Researcher: The surface this nanobody covers on the target, a carrier domain-containing protein, is a largely hydrophobic patch of helices and loops with polar edges.

The target sequence is MPVRLRIIAAIKQIADEQKVKLPPLTDELTLHETGFDSLAFAILVARLEDDLGVDPFTLSEDVTFPNTIGDFIRAYENVPA

The starting nanobody is QVQLVESGGGLVQAGDSLTLSCAASGRTSRIPAIGWFRQHPGKEREFVASINWRGGSTYYADSVKGRFTISRDDVKNMVYLQMNSLKPEDTAVYYCAALLLNFGIGDSYWYLYWGQGTQVTVSS

In silico complex, binder last:
């Protein structure tokens, strides 16, 4: 399954658990607009580390800050193999 | 969980110096950065300075560059804010905060853990 689809599935799963009604998950949707708080994003990043084996946001020395869902997804897609 | 405790606030005269301390405890090994924010009366918290846990890179708001210095002591898990050449406009409650995710070092929304705040008052 493509990394993008796995990330979208994880977002929807956490939204269901947290009772957050998601807007359409377009690449232009900002992280603030998702309705997720910082704890929800921390849970998401932890689960994606378990699933994908990468963590671009916690201990990375390369600090490119995501603004949108597209930026968030691209951080995982751009991790060197 | 991470706990943060600020100390060192007080009343000073314009031109004075003051050092704030932030004691960090708990699971600090996965915290990308610790930062200082301040809140003026009736305003939202604003970014002051941060120091990356890894590599020790520092960042400053333009309003404090050259006057404030952030530093850390890894052995004691302490972060310090040295404030020199204080001005009345520096009067605020100062908060130590821990950045959980590298989503925006100057955006208070991404800081999950916060201290109680310490008052700094600079009289003219």
């Amino acid at each position: 399954m493509p990394v993008r689809l796995r990330i979208i599935a994880a977002i929807k799963q956490i939204a269901d658990e947290q009772k957050v009604k998601l807007p359409p998950l377009t690449d232009e949707l900002t992280l603030h607009e998702t309705g997720f708080d910082s704890l929800a994003f921390a849970i998401l990043v932890a689960r994606l580390e378990d699933d994908l084996g990468v963590d671009p946001f916690t201990l990375s020395e390369d600090v490119t800050f995501p603004n949108t869902i597209g930026d968030f997804i691209r951080a995982y897609e751009n991790v060197p193999a | 969980q991470v706990q943060l405790v600020e100390s060192g606030g007080g009343l000073v005269q314009a031109g004075d110096s003051l050092t704030l301390s932030c004691a960090a405890s708990g699971r600090t090994s996965r915290i990308p950065a610790i930062g200082w924010f301040r809140q003026h009366p009736g305003k939202e918290r604003e970014f002051v300075a941060s120091i990356n846990w890894r590599g020790g890179s520092t960042y400053y708001a333009d309003s404090v560059k050259g006057r404030f210095t952030i530093s850390r002591d890894d052995v004691k898990n302490m972060v310090y804010l040295q404030m020199n050449s204080l001005k009345p406009e520096d009067t605020a409650v100062y908060y130590c905060a821990a950045l959980l995710l590298n989503f925006g070092i100057g955006d208070s929304y991404w800081y999950l853990y916060w201290g109680q705040g310490t008052q700094v008052t600079v009289s003219s």

How does it sit there?

Modeller: Mostly through CDR3, with CDR1 and CDR2 at the rim. Every structure and binding outcome here is a prediction, with nothing measured. Numbering is sequential along each chain, with no antibody scheme. Each candidate is compared with the template, the best design so far.

Researcher: Take the nanobody swaps Arg54→Ser in CDR2, with Leu101→Ile, Asn102→Ile and Phe103→Trp in CDR3.

Modeller: That candidate ranks worse, and has no reliable pose. In the template, Arg54 and Asn102 hydrogen-bond to target backbone, Leu101 lies against target Phe41 and Val45, and Phe103 sits among target Leu31, Phe41, Phe57, Pro66 and Phe72. Lost bonds or crowding could each be responsible.

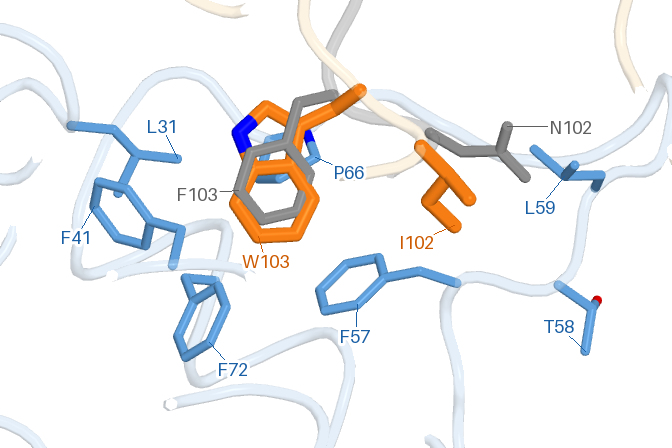
Phe103→Trp and Asn102→Ile near target Phe41, Phe57 and Phe72, with old side chains gray, new ones orange and target residues blue. The close-ups each come from a single predicted structure, whose polar contacts are dashed; the text follows the consensus of the predictions, so the two can differ.

Researcher: What about Ser57→Arg in CDR2, with Ile105→Pro and Tyr109→Phe in CDR3?

Modeller: Predicted binding is stronger, and this becomes the template. Arg57 reaches target Val63, where serine had no steady partner. Pro105 keeps the contact with target Phe65 and may stiffen the loop. Phe109 gives up tyrosine's hydrogen bond to the target Phe36 backbone, but stays against target His32 and Asp37 and adds Ser38. Nanobody Tyr59 also meets target Phe65, while Asn102 loosens from target Phe57. The credit belongs to the group.

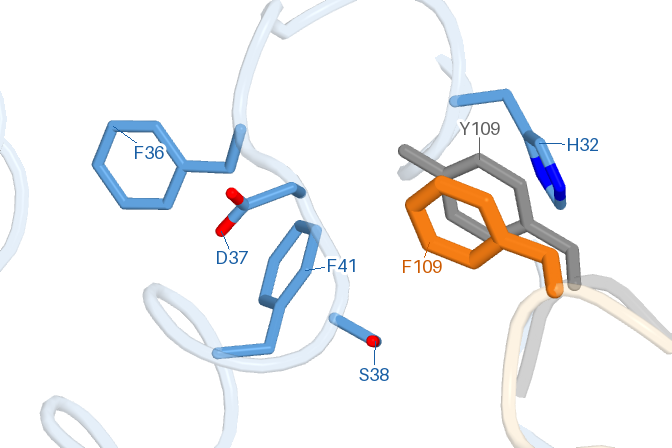
Tyr109→Phe beside target His32, Phe36, Asp37 and Ser38.

Researcher: And Arg30→Ile, Pro32→Lys and Ile34→Met in CDR1, with Asn52→Arg in CDR2?

Modeller: The set is predicted to be beneficial and is carried forward. Arg52 hydrogen-bonds to the backbone of target Phe57, plausibly because it reaches farther than asparagine. Lys32 only brushes target Thr58. Arg30, initially salt-bridged to target Glu49 and Asp55, was already barely in contact, and neither Ile30 nor Met34 has a steady partner.

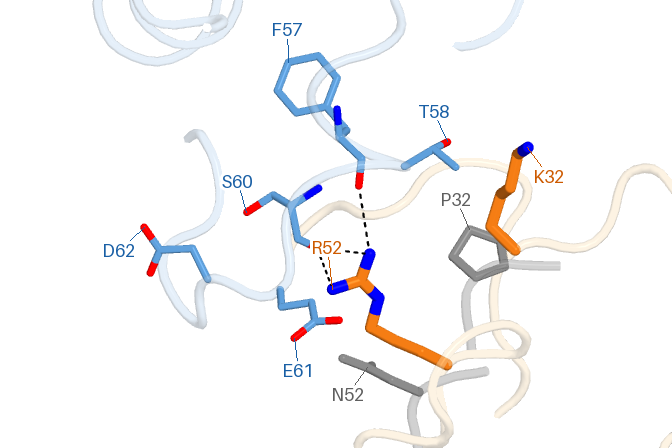
Asn52→Arg and Pro32→Lys near target Phe57, Thr58 and Glu61.

Researcher: How do Leu101→Ile, Asp107→Lys and Phe109→Tyr fare in CDR3?

Modeller: They rank far worse. Ile101, branching closer to the backbone, keeps target Phe41 and Ala42 but loses Val45. Lys107 forfeits aspartate's hydrogen bond to target His32. Tyr109 regains the bond to target Phe36 but leaves Asp37. Any of these losses might matter.

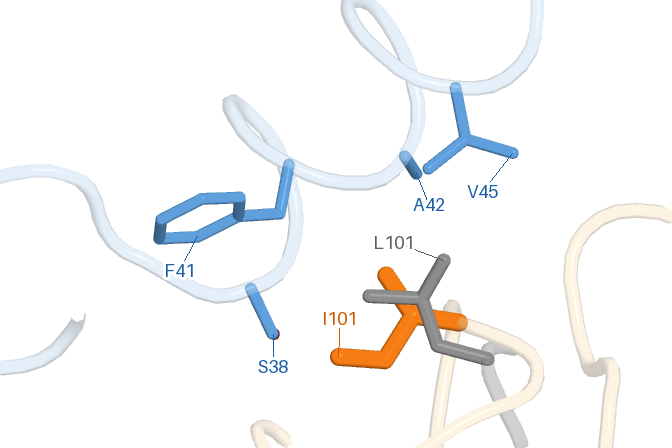
Leu101→Ile beside target Phe41, Ala42 and Val45.

Researcher: What does Phe103→Leu do alone?

Modeller: It is predicted to be strongly deleterious. Leucine keeps target Phe57 and Pro66 but loses Leu31, Phe41 and Phe72. It seems too small to span a pocket that the flat phenyl ring fills.

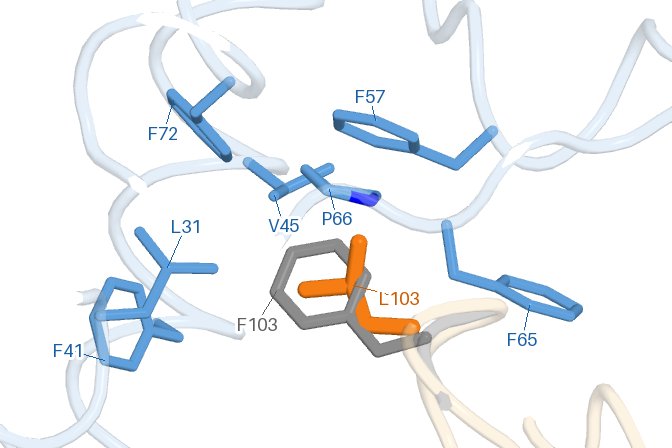
Phe103→Leu among target Leu31, Phe41, Phe57, Pro66 and Phe72.

Researcher: And Phe103→Tyr?

Modeller: Predicted binding is much weaker, with no dependable pose. The only addition is a hydroxyl, so I infer that this hydrophobic pocket lacks the room or a polar partner for it.

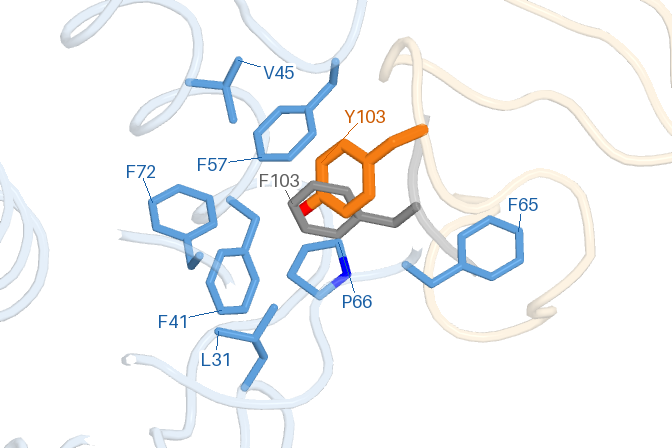
Phe103→Tyr with target Leu31, Phe41, Phe57 and Phe72.

Researcher: Consider Lys32→Ile, Pro105→Tyr, Ser108→Pro and Phe109→Tyr.

Modeller: This candidate ranks much worse. Ile32 rests on target Thr58, Tyr105 keeps target Phe65, Tyr109 bonds to target Phe36, and Pro108, like serine, has no steady partner. However, nanobody Arg52 loses its bond to target Phe57, and Tyr59 leaves target Phe65. Moving a proline may reshape CDR3, but the contacts don't fully explain the drop.

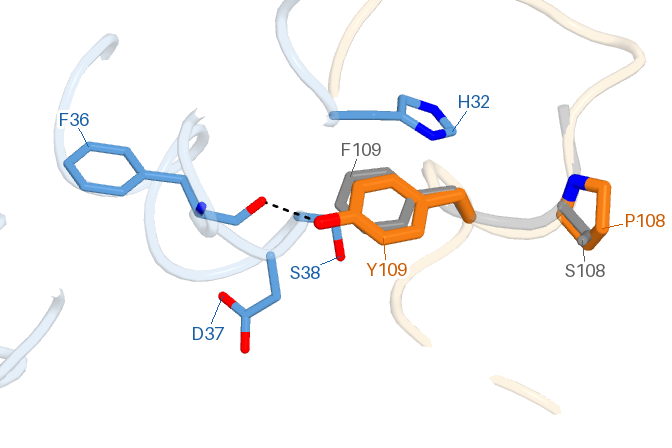
Phe109→Tyr and Ser108→Pro near target His32, Phe36 and Asp37.

Researcher: What happens with Gly104→Arg, Asp107→Gly and Phe109→Tyr?

Modeller: They are predicted to be highly deleterious, and the pose is uncertain. Arginine puts a long, charged chain where glycine grazed target Phe65, and Gly107 has no side chain to bond with target His32. Either could unsettle the loop.

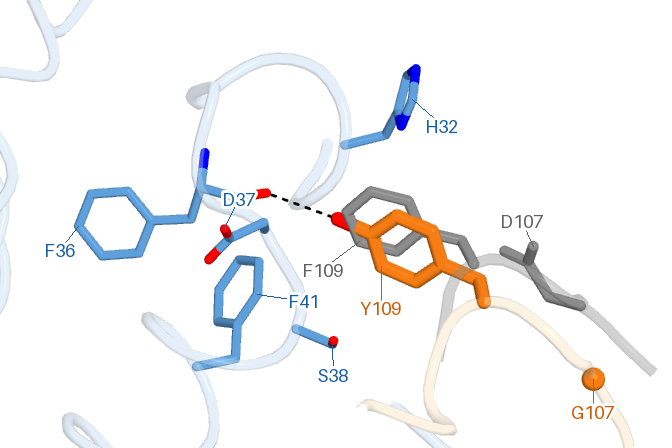
Phe109→Tyr and Asp107→Gly near target His32, Phe36 and Asp37.

Researcher: And Gly104→Ser by itself?

Modeller: That ranks better and becomes the template. Serine turns the glancing touch on target Phe65 into steady packing. A small side chain probably fills a gap there, and may also restrain the backbone.

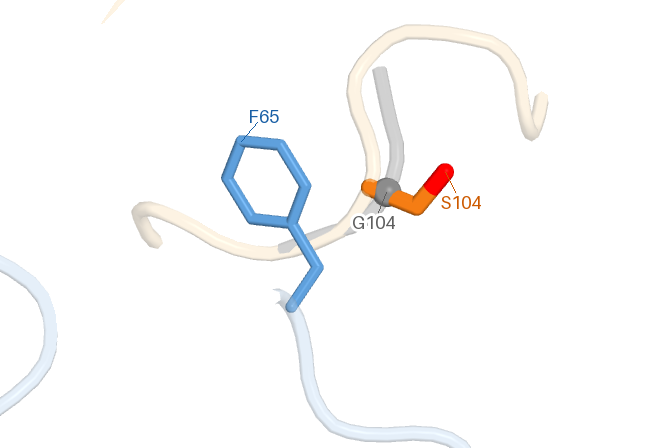
Gly104→Ser beside target Phe65.

Researcher: How about Ser104→Arg, Pro105→Val and Asp107→Asn?

Modeller: Predicted binding is far weaker, without a trustworthy pose. Both residues lying against target Phe65 change, and the partner of target His32 loses its charge. Arginine may be too bulky here, though it never appears alone.

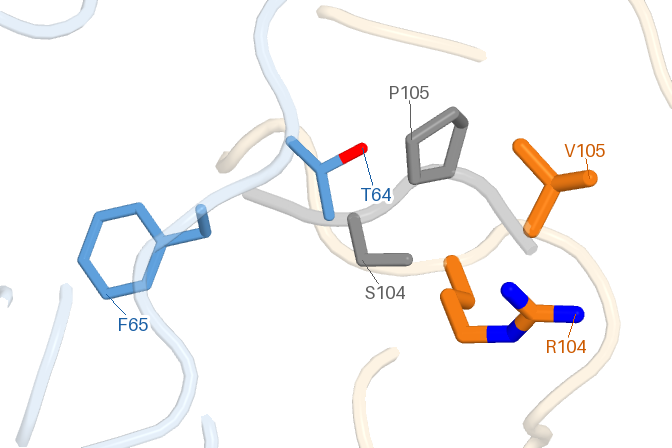
Ser104→Arg and Pro105→Val near target Thr64 and Phe65.

Researcher: Take Tyr59→Ser in CDR2, with Asp107→Gly and Phe109→Ile.

Modeller: The result ranks far worse, and its placement is unresolved. The swaps remove the ring against target Phe65, the hydrogen bond to target His32 and the ring against His32 and Asp37, plausibly weakening both flanks of the site.

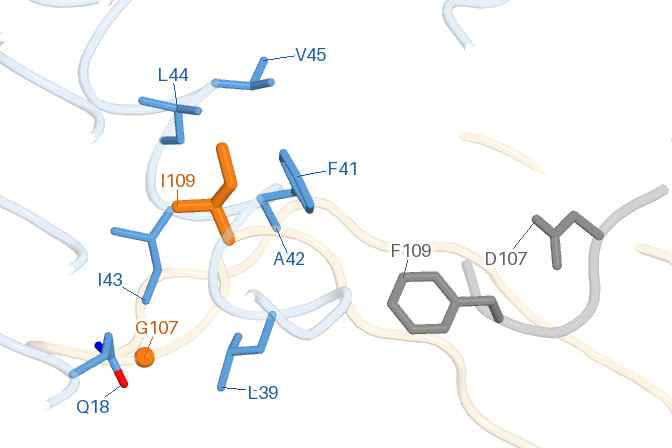
Phe109→Ile and Asp107→Gly, laid onto the template's pose, with target Leu39, Phe41 and Ala42.

Researcher: What of Arg52→His, Leu101→Arg, Phe103→Lys and Phe109→Pro?

Modeller: Together they are predicted to be severely deleterious, and no convincing pose emerges. Positions 101 and 103 bring charges to hydrophobic surface around target Phe41, where burial should be costly. Histidine is also shorter than Arg52, which in this template bonds to the backbone of target Phe57, Thr58 and Ser60.

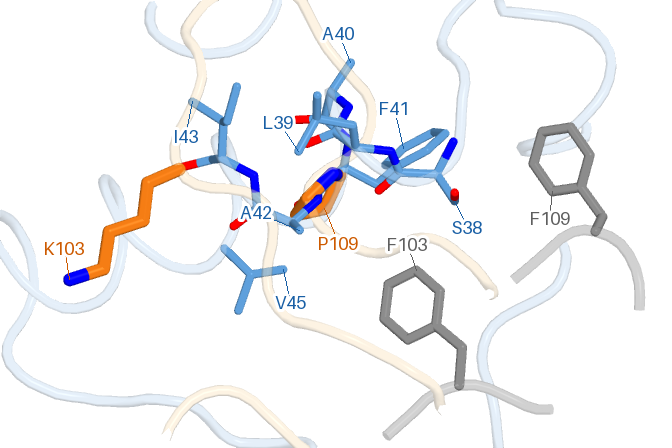
Phe103→Lys and Phe109→Pro, laid onto the template's pose, with target Ser38, Phe41 and Val45.

Researcher: And Asn102→Lys, Trp110→Tyr and Leu112→Asn, all in CDR3?

Modeller: Predicted binding is much weaker, with no settled pose. In the template, Asn102 touches target Phe57 and bonds to Thr58, Trp110 covers target Leu31, Ser38 and Phe41, and Leu112 meets target Leu39. Tyrosine may cover less than tryptophan, and lysine may fit poorly, but their effects can't be separated.

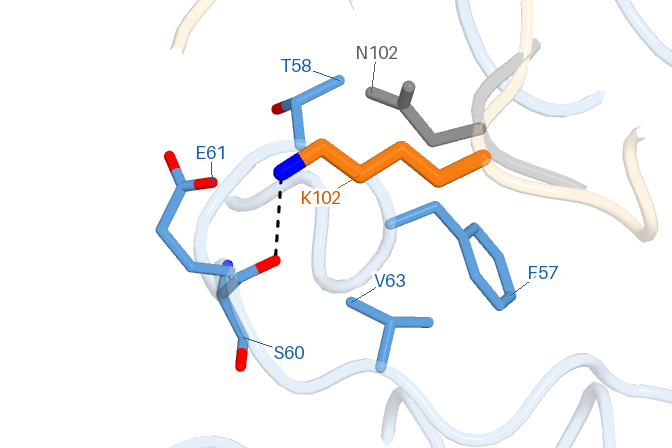
Asn102→Lys near target Phe57, Thr58 and Ser60.

Researcher: What do Ser104→Arg, Phe109→Leu and Leu112→Ile give?

Modeller: A candidate that ranks far worse and cannot be placed reliably. Arginine again replaces a small residue beside target Phe65. Leu109 lacks the flat face that lay on target His32, and Ile112 changes the shape offered to target Leu39. The recurring arginine is a suspect, no more.

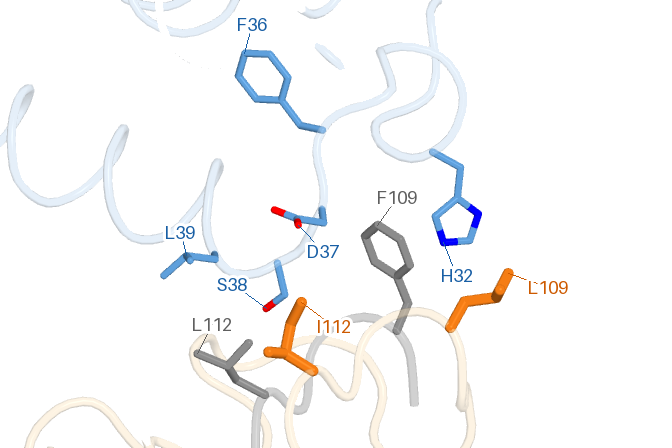
Leu112→Ile and Phe109→Leu near target His32, Asp37 and Leu39.

Researcher: Consider Tyr59→Val, Ser104→Gly, Asp107→Trp and Trp110→Phe.

Modeller: These are predicted to be strongly deleterious, leaving the pose in doubt. Two side chains on target Phe65 shrink, a bulky ring replaces the aspartate at target His32, and a smaller ring takes over at target Leu31 and Phe41. Gly104 alone already ranks below serine.

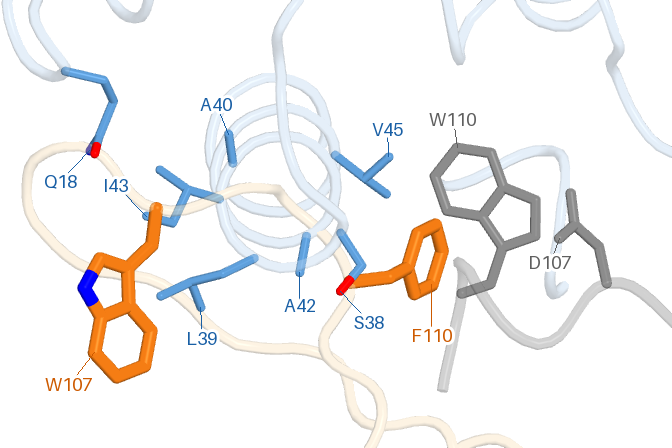
Trp110→Phe and Asp107→Trp, laid onto the template's pose, with target Ser38, Leu39 and Ala42.

Researcher: How do Phe103→Met, Ser104→Ile and Asp107→Lys compare?

Modeller: They rank much worse, with no credible pose. Methionine is hydrophobic but lacks a ring for the pocket at target Phe57 and Phe72, which would fit the leucine result. Ile104 also adds bulk at target Phe65, and Lys107 reverses the charge by target His32.

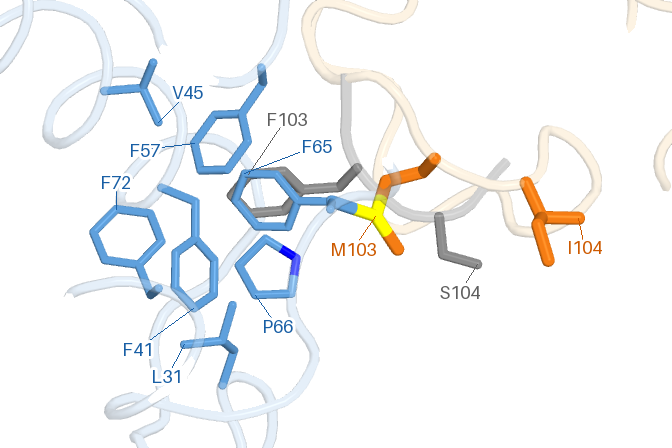
Phe103→Met and Ser104→Ile near target Phe57, Phe65 and Phe72.

Researcher: What about Arg52→Asn, Arg57→Ser, Ser104→Gly and Phe109→Tyr?

Modeller: Predicted binding is far weaker with these returns to the starting residues. Asn52 and Ser57 lose the arginines' hydrogen bonds to target backbone at Phe57, Thr58, Ser60 and Glu61, and Gly104 only skims target Phe65. Tyr109 recovers its bond to target Phe36, which apparently doesn't compensate.

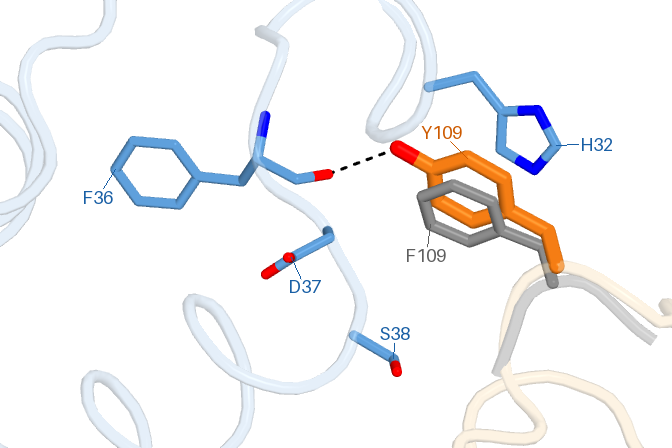
Phe109→Tyr beside target His32, Phe36 and Asp37.

Researcher: And Leu99→Ser, Asn102→Gly and Leu112→Ala in CDR3?

Modeller: This set is predicted to be beneficial and becomes the template. The swapped residues don't explain it directly: Gly102 gives up packing on target Phe57 and the bond to Thr58, Ala112 leaves target Leu39, and position 99 has no steady contact either way. However, nanobody Leu100 gains target Ala42, and Leu101 gains target Ser38. Smaller neighbours may let the loop settle against that helix.

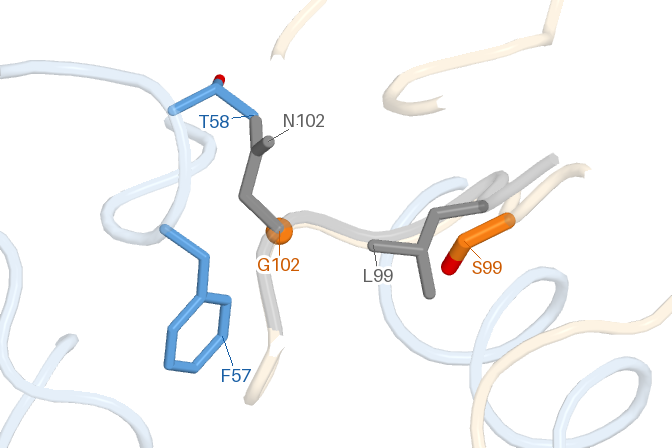
Asn102→Gly and Leu99→Ser, with target Phe57 and Thr58.

Researcher: What happens with Arg52→Phe, Leu101→Tyr, Phe109→Tyr and Ala112→Gly?

Modeller: The candidate ranks far worse and has no well-defined pose. Phenylalanine's side chain cannot make Arg52's hydrogen bond to target Phe57. Tyrosine may also be too large where Leu101 fits against target Ser38, Phe41, Ala42 and Val45, though no swap is isolated.

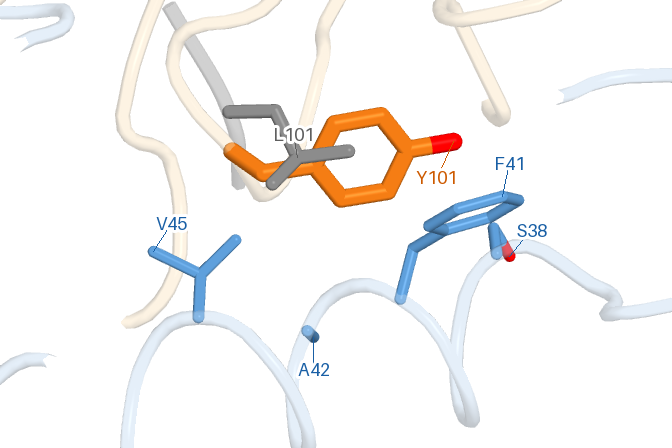
Leu101→Tyr beside target Ser38, Phe41, Ala42 and Val45.

Researcher: Which design comes out best overall?

Modeller: The template that gains Ser99, Gly102 and Ala112. It also carries Ile30, Lys32, Met34, Arg52, Arg57, Ser104, Pro105 and Phe109. It ranks far better than the start, with a confidently predicted interface.

Its sequence is QVQLVESGGGLVQAGDSLTLSCAASGRTSIIKAMGWFRQHPGKEREFVASIRWRGGRTYYADSVKGRFTISRDDVKNMVYLQMNSLKPEDTAVYYCAASLLGFSPGDSFWYAYWGQGTQVTVSS

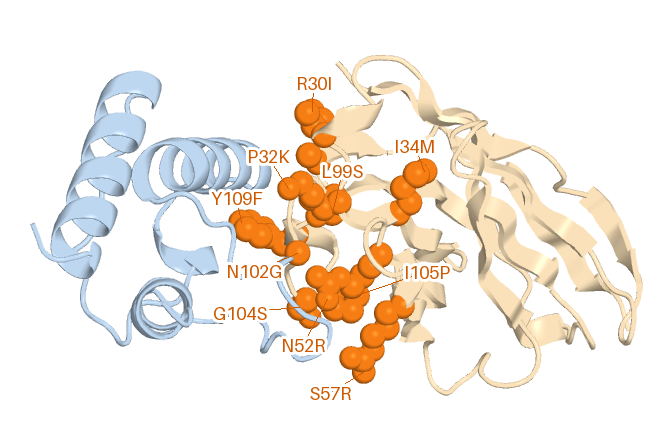
The final complex, with the target pale blue, the nanobody pale orange and side chains that differ from the start as orange spheres.

Researcher: So what does this target want from a binder?

Modeller: The predictions favor a closely fitted hydrophobic CDR3. The clearest preferences come from single swaps: phenylalanine over leucine or tyrosine at 103, in the pocket of target Leu31, Phe57, Pro66 and Phe72, and serine over glycine at 104, against target Phe65.

The rest is inferred from contacts and grouped swaps. Nanobody Leu100, Leu101 and Trp110 cover the helical surface around target Phe41 and Ala42, while Tyr59 and Pro105 lie against target Phe65. Asp107 and Phe109 give target His32 a hydrogen bond and a flat ring. At the rim, long basic side chains suit the target's loop: Arg52, Arg54 and Arg57 bond to its backbone, and Lys32 forms a salt bridge with target Asp55. Small residues at 99, 102 and 112 are favored as a set.

The predictions argue against replacing Phe103 and, less directly, against charge at 101, bulk at 104, and losing Asp107, Trp110 or the CDR2 arginines.